ParE1 is the toxin of a toxin–antitoxin pair from Mycobacterium tuberculosis. The site considered here spans a helix bearing both acidic and basic side chains, together with the neighbouring strands and loops.

Target sequence: MSSRYLLSPAAQAHLEEIWDCTYDRWGVDQAEQYLRELQHAIDRAAANPRIGRACDEIRPGYRKLSAGSHTLFYRVTGEGTIDVVRVLHQRMDVDRNL

Starting antibody Fv: VH: QVQLQESGPGLVKPSETLSLTCTVSGFSVSDYGKHWVRQAPGKGLEWLGVIDTDGDTDYNTPFTSRLTISVDTSKNQFSLKLSSVTAADTAVYYCARAFIAYLPHWGQGTLVTVSS VL: EIVLTQSPDFQSVTPKEKVTITCRASQSVSSSLHWYQQKPDQSPKLLIKHASELQSGIPSRFSGSGSGTDFTLTINSLEAEDAATYYCQQGFTLIFTFGQGTKLEIK

The predicted pose of the binder on its target:
Amino acid sequence: MSSRYLLSPAAQAHLEEIWDCTYDRWGVDQAEQYLRELQHAIDRAAANPRIGRACDEIRPGYRKLSAGSHTLFYRVTGEGTIDVVRVLHQRMDVDRNL
Amino acid sequence: QVQLQESGPGLVKPSETLSLTCTVSGFSVSDYGKHWVRQAPGKGLEWLGVIDTDGDTDYNTPFTSRLTISVDTSKNQFSLKLSSVTAADTAVYYCARAFIAYLPHWGQGTLVTVSS
Amino acid sequence: EIVLTQSPDFQSVTPKEKVTITCRASQSVSSSLHWYQQKPDQSPKLLIKHASELQSGIPSRFSGSGSGTDFTLTINSLEAEDAATYYCQQGFTLIFTFGQGTKLEIK
Repeated sequence: MSSRYLLSPAAQAHLEEIWDCTYDRWGVDQAEQYLRELQHAIDRAAANPRIGRACDEIRPGYRKLSAGSHTLFYRVTGEGTIDVVRVLHQRMDVDRNL
Repeated sequence: QVQLQESGPGLVKPSETLSLTCTVSGFSVSDYGKHWVRQAPGKGLEWLGVIDTDGDTDYNTPFTSRLTISVDTSKNQFSLKLSSVTAADTAVYYCARAFIAYLPHWGQGTLVTVSS
Repeated sequence: EIVLTQSPDFQSVTPKEKVTITCRASQSVSSSLHWYQQKPDQSPKLLIKHASELQSGIPSRFSGSGSGTDFTLTINSLEAEDAATYYCQQGFTLIFTFGQGTKLEIK
């Protein structure tokens, strides 16, 4: 039984930015470790799609799940998989509040 | 480096509220899941609850009516309040920080005894 | 709620032996099963994460395996300092649970 997921173009870009920032600040070992943990978080949500808290007030039909210093935003597809749409830093971004 | 340290009274009277604070360093208390786990003398680990990054909490079912976990960002602390304690609440209390689904960082633990 | 049942509850072992501890979940936890060591008067210490990934700084004599409901912690060539209580923990749900513990003593 495979737990499948999709990454939106935005979510893939977010993961690349996270890798770049972590690499620049703490080096390759930390970047690989942190991204591996984000991958585990995605796999966890794919295996248990309803684990995330419904966040309809932000995006109708979306769920959110904390992942380290980030939040996964995803929706459950009709095939019982998930579509990861955003991976955003948990600390409030000023631009996000505007 | 990540560090967590529990503090609070070691003795609490029955029916009162047990109150503990976890002081953290090496990370912002606003980040990651912040957990409390306890261990009664000679017993196993019992997960109590978590406060997540957006302030959402999840509590173990037996504690939903008595447990409050909160964060104080100005002091880089998170706290536990357990109301209406009995001798059954005597335990070592640990604070811990999750990395998503597991607990790589633990405090040293503090013994709280509930006794008249 | 997901119940984790460890086996055995207690085992007395000779140094250099291979030790196997099992953890069975009441329902699938995928690979979200983690192992901890706790020595007397110490806080728990993470050994294995995600069923089989060794935590940084943990000796290679420790290993984990399994997926779904059945998991195993293995200690190859047990050392005296491995006398401790071992716990499994599931993180498949937002409410974590621990197994009841397995106490290892050295003969």

All structures and binding effects described here are computed, and none is measured. The prefixes H: and L: mark the antibody's heavy and light chains, each numbered sequentially, and unprefixed residues belong to the target.

In the starting model, CDR-H3 lies against the helix around E37, A41 and R44, while the light chain meets it from E37 to A47. Aspartates in CDR-H1 and CDR-H2 pair with R53, K64 and R91. This design is the first running best.

## Step 1: H:S28P, H:Y32L and H:Y102N

Due to H:S28P, H:Y32L and H:Y102N, the predicted interaction is severely undermined. H:Y32 rests against G68, whereas leucine finds no stable partner. H:Y102 packs against E37 and hydrogen-bonds to it, but the shorter asparagine scarcely reaches it. Proline gives up only a faint contact with R91. Losing both aromatic rings is a plausible cause, although the edits cannot be separated. None is kept.

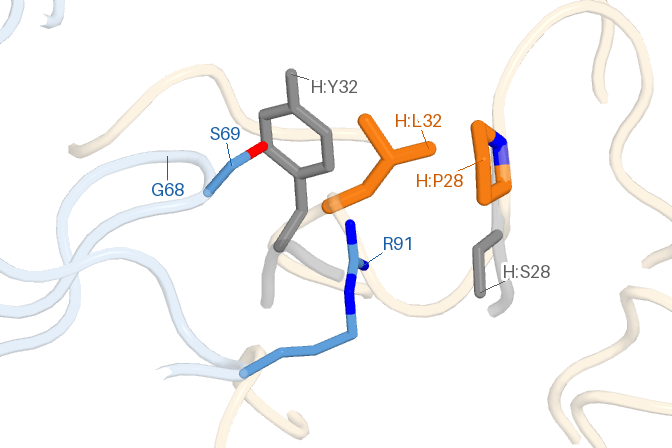
H:Y32L and H:S28P are shown near G68, S69 and R91, with old side chains gray, new ones orange and target residues blue. Throughout, dashed lines are the polar contacts of just the one model drawn; a bond that most other predictions lack is treated as absent in the text.

## Step 2: H:T53H, H:F99N and L:E53N

The predicted effect of H:T53H, H:F99N and L:E53N on binding is detrimental. Histidine reaches further than threonine, adding hydrogen bonds to T71 and the H70 backbone. However, the asparagines surrender the packing of H:F99 against Y34 and E37 and the hydrogen bond from L:E53 to H40. Salt bridges to K64 and R91 also disappear. The losses seem to outweigh the gains, and the edits are dropped.

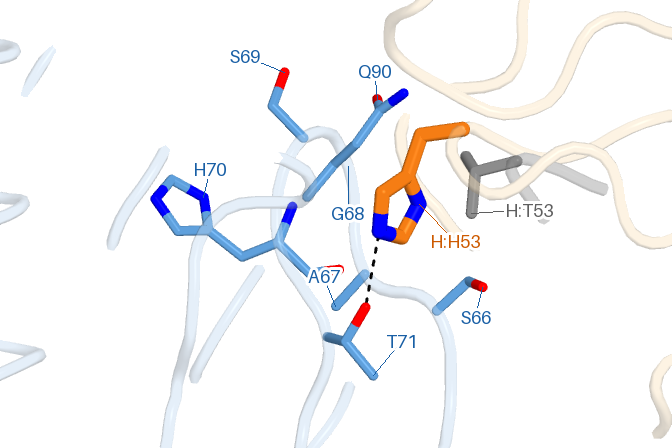
H:T53H is shown with S66, S69, H70, T71 and Q90.

## Step 3: H:S28W and L:L94M

Against the target, the variant with H:S28W and L:L94M is predicted to perform on par with the running best. Tryptophan lies against R91, which serine only grazes, and methionine extends leucine's I51 contact to L65. Meanwhile H:I100 loses its packing against E37 and A67, which may offset the added surface. Neither edit is retained.

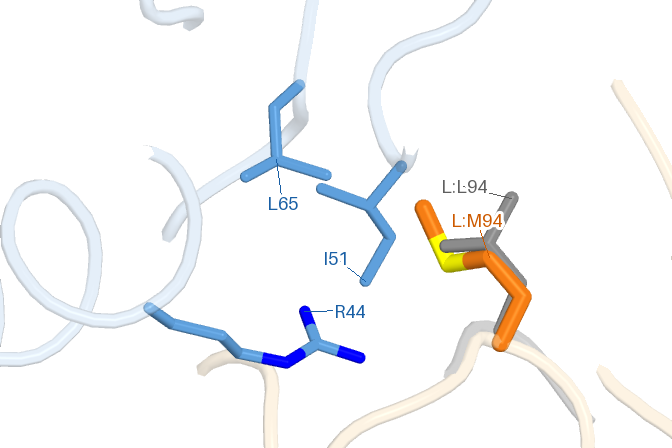
L:L94M is shown with R44, I51 and L65.

## Step 4: H:S28D, H:D58S and L:G91F

In the model, the combination of H:S28D, H:D58S and L:G91F appears highly detrimental to binding and is discarded. The antibody can no longer be placed reliably, so only the old contacts offer clues. H:S28 is peripheral, H:D58 forms a salt bridge with R53, and the L:G91 backbone hydrogen-bonds to R44. A bulky ring in place of glycine may obstruct that close approach, but the blame could be shared.

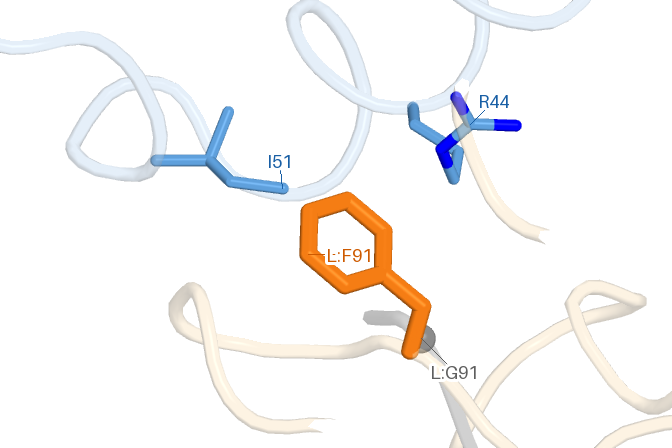
L:G91F is shown with R44 and I51.

## Step 5: L:H50S

Due to L:H50S, the modelled interaction is undermined. This CDR-L2 histidine hydrogen-bonds to E37 and packs against H40. Serine bonds to both but loses the packing, and the heavy chain loses hydrogen bonds to S66 and its R91 salt bridge. A small hydroxyl seems a poor substitute for the ring, so histidine stays.

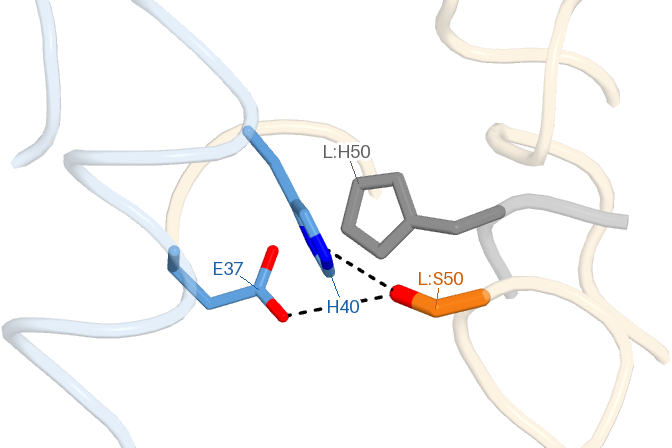
L:H50S is shown with E37 and H40.

## Step 6: H:D56E and L:K49Y

The computed effect of H:D56E and L:K49Y on binding is neutral. Glutamate preserves aspartate's packing and salt bridge with R53, suggesting that either acid fits. In the framework, tyrosine trades lysine's salt bridge with E37 for a hydrogen bond to Q33. The running best is unchanged.

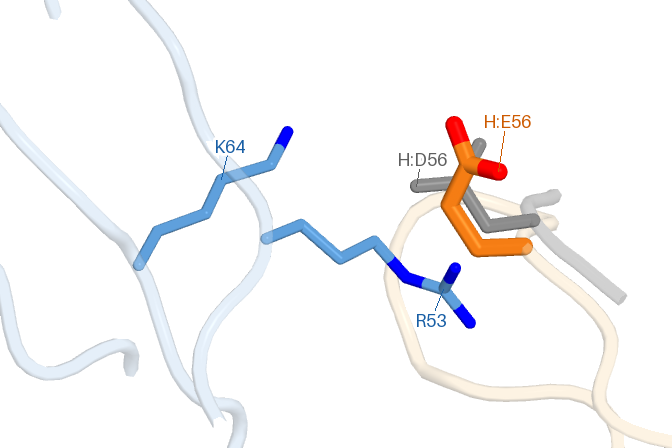
H:D56E is shown with R53 and K64.

## Step 7: L:I95P

The L:I95P variant is predicted to perform far worse than the running best and is rejected. L:I95 has no lasting contact with the target, yet proline leaves the complex without a dependable arrangement. Direct contacts do not explain this. Proline restricts the backbone and removes an amide hydrogen, so it may distort CDR-L3, whose preceding residues engage R44, N48 and I51.

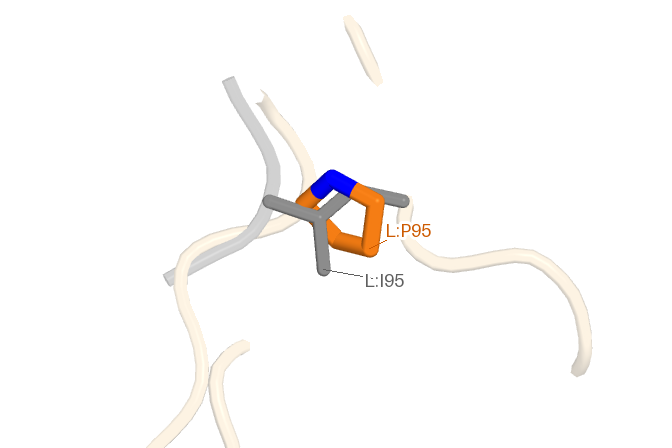
L:I95P is shown with no target residue near enough to draw.

## Step 8: L:S32Y

L:S32Y appears beneficial to predicted binding. The CDR-L1 serine makes no persistent contact, whereas tyrosine packs against R44 and hydrogen-bonds to the backbone of H40 and R44. Its long, polar-tipped ring probably spans a gap to the helix. Elsewhere, H:F99 gains contacts with L38, A67 and G68, although the salt bridge from L:K49 to E37 is lost. This variant becomes the running best.

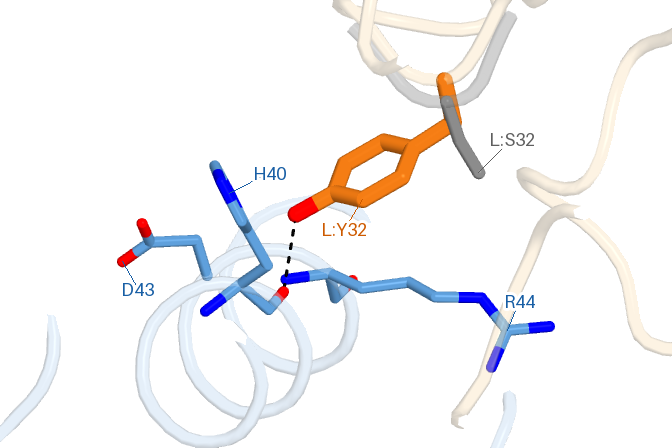
L:S32Y is shown with H40, D43 and R44.

## Step 9: L:Y32S and L:F92L

Due to L:Y32S and L:F92L, the interaction is expected to weaken. Restoring serine removes the tyrosine's contacts with H40 and R44. In CDR-L3, phenylalanine covers A47 and N48, while leucine engages only N48. The reversal of step 8 could account for the decline, leaving leucine's own effect uncertain. Both aromatic residues stay.

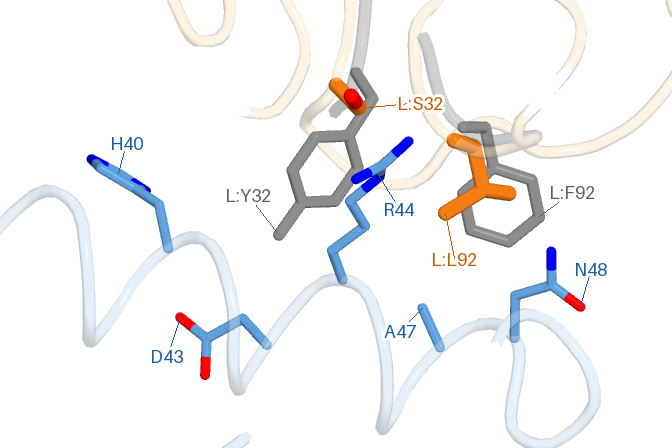
L:F92L and L:Y32S are shown with H40, R44, A47 and N48.

## Step 10: H:S30G, H:Y102F and L:Y32S

The modelled effect of H:S30G, H:Y102F and L:Y32S on binding is probably detrimental. Glycine, like the serine it replaces, only brushes Q90. Phenylalanine still packs against E37 but lacks the hydroxyl that bonded to it. L:Y32S again removes contacts with the helix, making it a reasonable suspect. The edits are set aside.

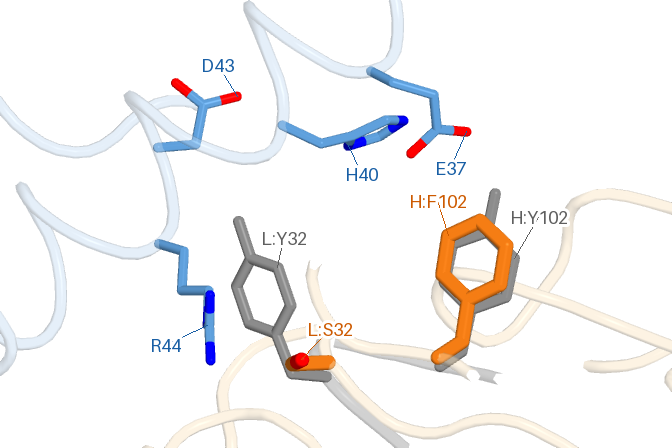
L:Y32S and H:Y102F are shown with E37, H40 and R44.

## Step 11: H:T53S, H:I100D and H:Y102F

Against the target, the variant with H:T53S, H:I100D and H:Y102F is predicted to perform better than the running best. Serine keeps threonine's hydrogen bond to S66 and contact with Q90, and phenylalanine keeps a ring against E37 without the hydrogen bond. Aspartate gives up isoleucine's packing against H40 and A67 but stays on A41, bonding to that residue's backbone and, through its own backbone, to R44. Nearby, H:D54 gains a bond to S66.

These polar contacts may compensate for placing a negative charge near E37, though no single edit can be credited. All three are carried forward.

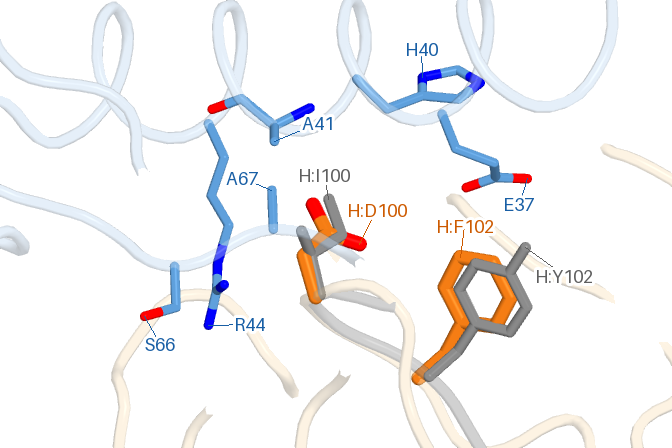
H:I100D and H:Y102F are shown with E37, H40, A41, R44 and A67.

## Step 12: H:D58W and L:Y32Q

The pairing of H:D58W and L:Y32Q appears inconsequential for computed binding. Tryptophan forfeits the aspartate's salt bridge and hardly meets R53. Glutamine retains packing against R44 but lacks tyrosine's bonds to the helix backbone. The contacts do not explain why these losses are tolerated. Neither edit is adopted.

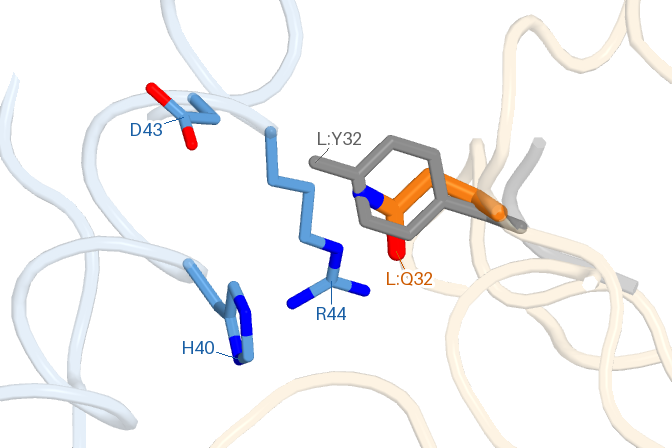
L:Y32Q is shown with H40, D43 and R44.

## Step 13: H:A101S and L:T93E

Due to H:A101S and L:T93E, the predicted interaction is reinforced. The contacts offer no clear reason: serine packs against R44 as alanine does, and glutamate keeps threonine's backbone hydrogen bond to R44. A more polar, more negative environment may suit that arginine. Both edits enter the running best.

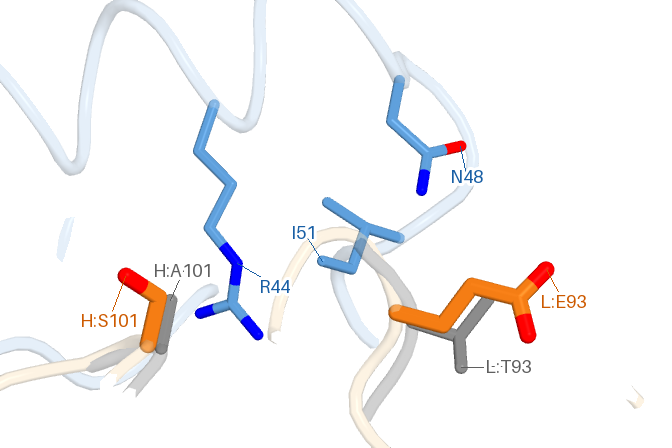
L:T93E and H:A101S are shown with R44, N48 and I51.

## Step 14: H:D100T and L:Y32S

The expected effect of H:D100T and L:Y32S on binding is neutral. Threonine keeps the A41 packing and the backbone bond to R44, adds contact with A67, and removes the like charge beside E37. Serine loses tyrosine's hold on the helix. The effects may cancel, or tyrosine may matter less in this background. The running best stands.

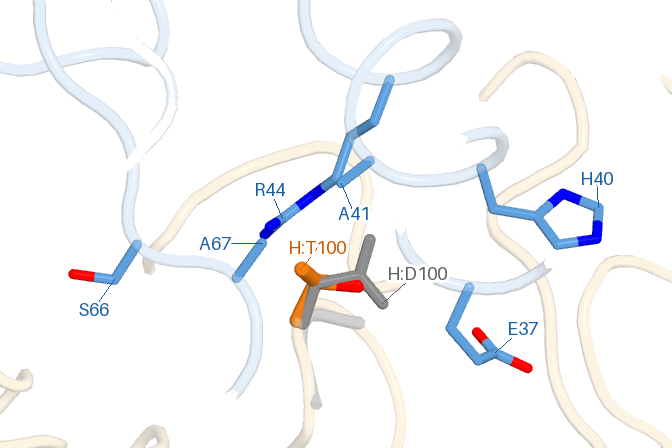
H:D100T is shown with E37, A41, R44 and A67.

## Step 15: H:S53T and L:Y32S

The variant with H:S53T and L:Y32S is computed to perform on par with the running best. Threonine adds a hydrogen bond to Q90 and packing against S66, while its neighbours H:D52 and H:D54 lose contacts with S66. L:S32 only skims R44. A second tolerated loss of tyrosine suggests that the interface now depends on it less, although neither step isolates it. The edits are not kept.

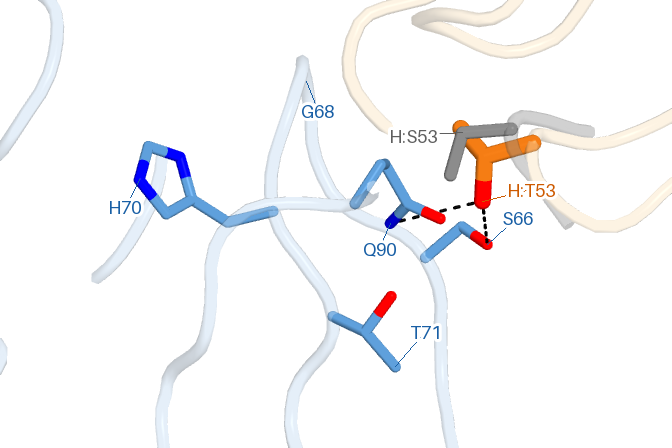
H:S53T is shown with S66, H70, T71 and Q90.

## The resulting design

The overall best is the design from step 13: VH: QVQLQESGPGLVKPSETLSLTCTVSGFSVSDYGKHWVRQAPGKGLEWLGVIDSDGDTDYNTPFTSRLTISVDTSKNQFSLKLSSVTAADTAVYYCARAFDSFLPHWGQGTLVTVSS VL: EIVLTQSPDFQSVTPKEKVTITCRASQSVSSYLHWYQQKPDQSPKLLIKHASELQSGIPSRFSGSGSGTDFTLTINSLEAEDAATYYCQQGFELIFTFGQGTKLEIK

It carries H:T53S, H:I100D, H:A101S, H:Y102F, L:S32Y and L:T93E. Its interface is modelled with confidence, and its predicted binding is far better than that of the starting design.

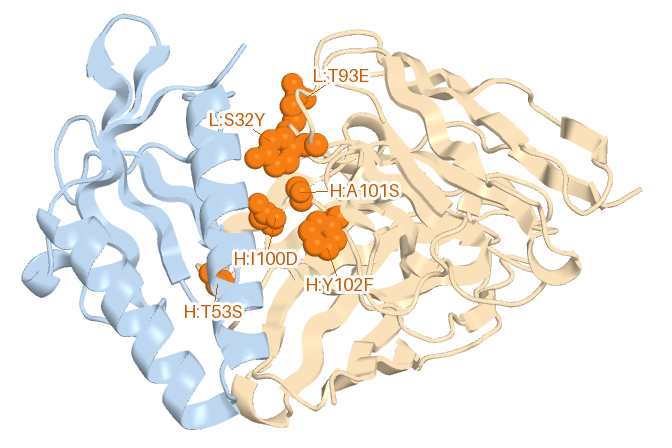
The final complex is shown with the target pale blue, the binder pale orange and side chains that differ from the start as orange spheres.

The predictions favor a binder that lays rings against the helix and the adjoining loop: H:F99 across Y34, E37, L38 and A67, H:F102 against E37, H:Y32 against G68, L:H50 against H40, and L:F92 over A47 and N48. L:Y32 helps when first placed against H40 and R44, though later combinations manage without it. Of these rings, only L:H50 and L:Y32 are tested alone.

They also favor polar and acidic partners around the target's basic residues. R44 receives backbone hydrogen bonds from H:D100, L:G91 and L:E93, with H:S101 alongside. The acids H:D54, H:D56 and H:D58 face K64 and R53, although H:D58 appears replaceable, and H:D31 pairs with R91. A small hydroxyl side chain at H:53 suits S66.

The changes to avoid, on these predictions, are proline at L:95 and serine at L:50. Less certainly, because the evidence comes from combined edits, they include bulk at L:91 and smaller, nonaromatic side chains at H:32, H:99 and H:102.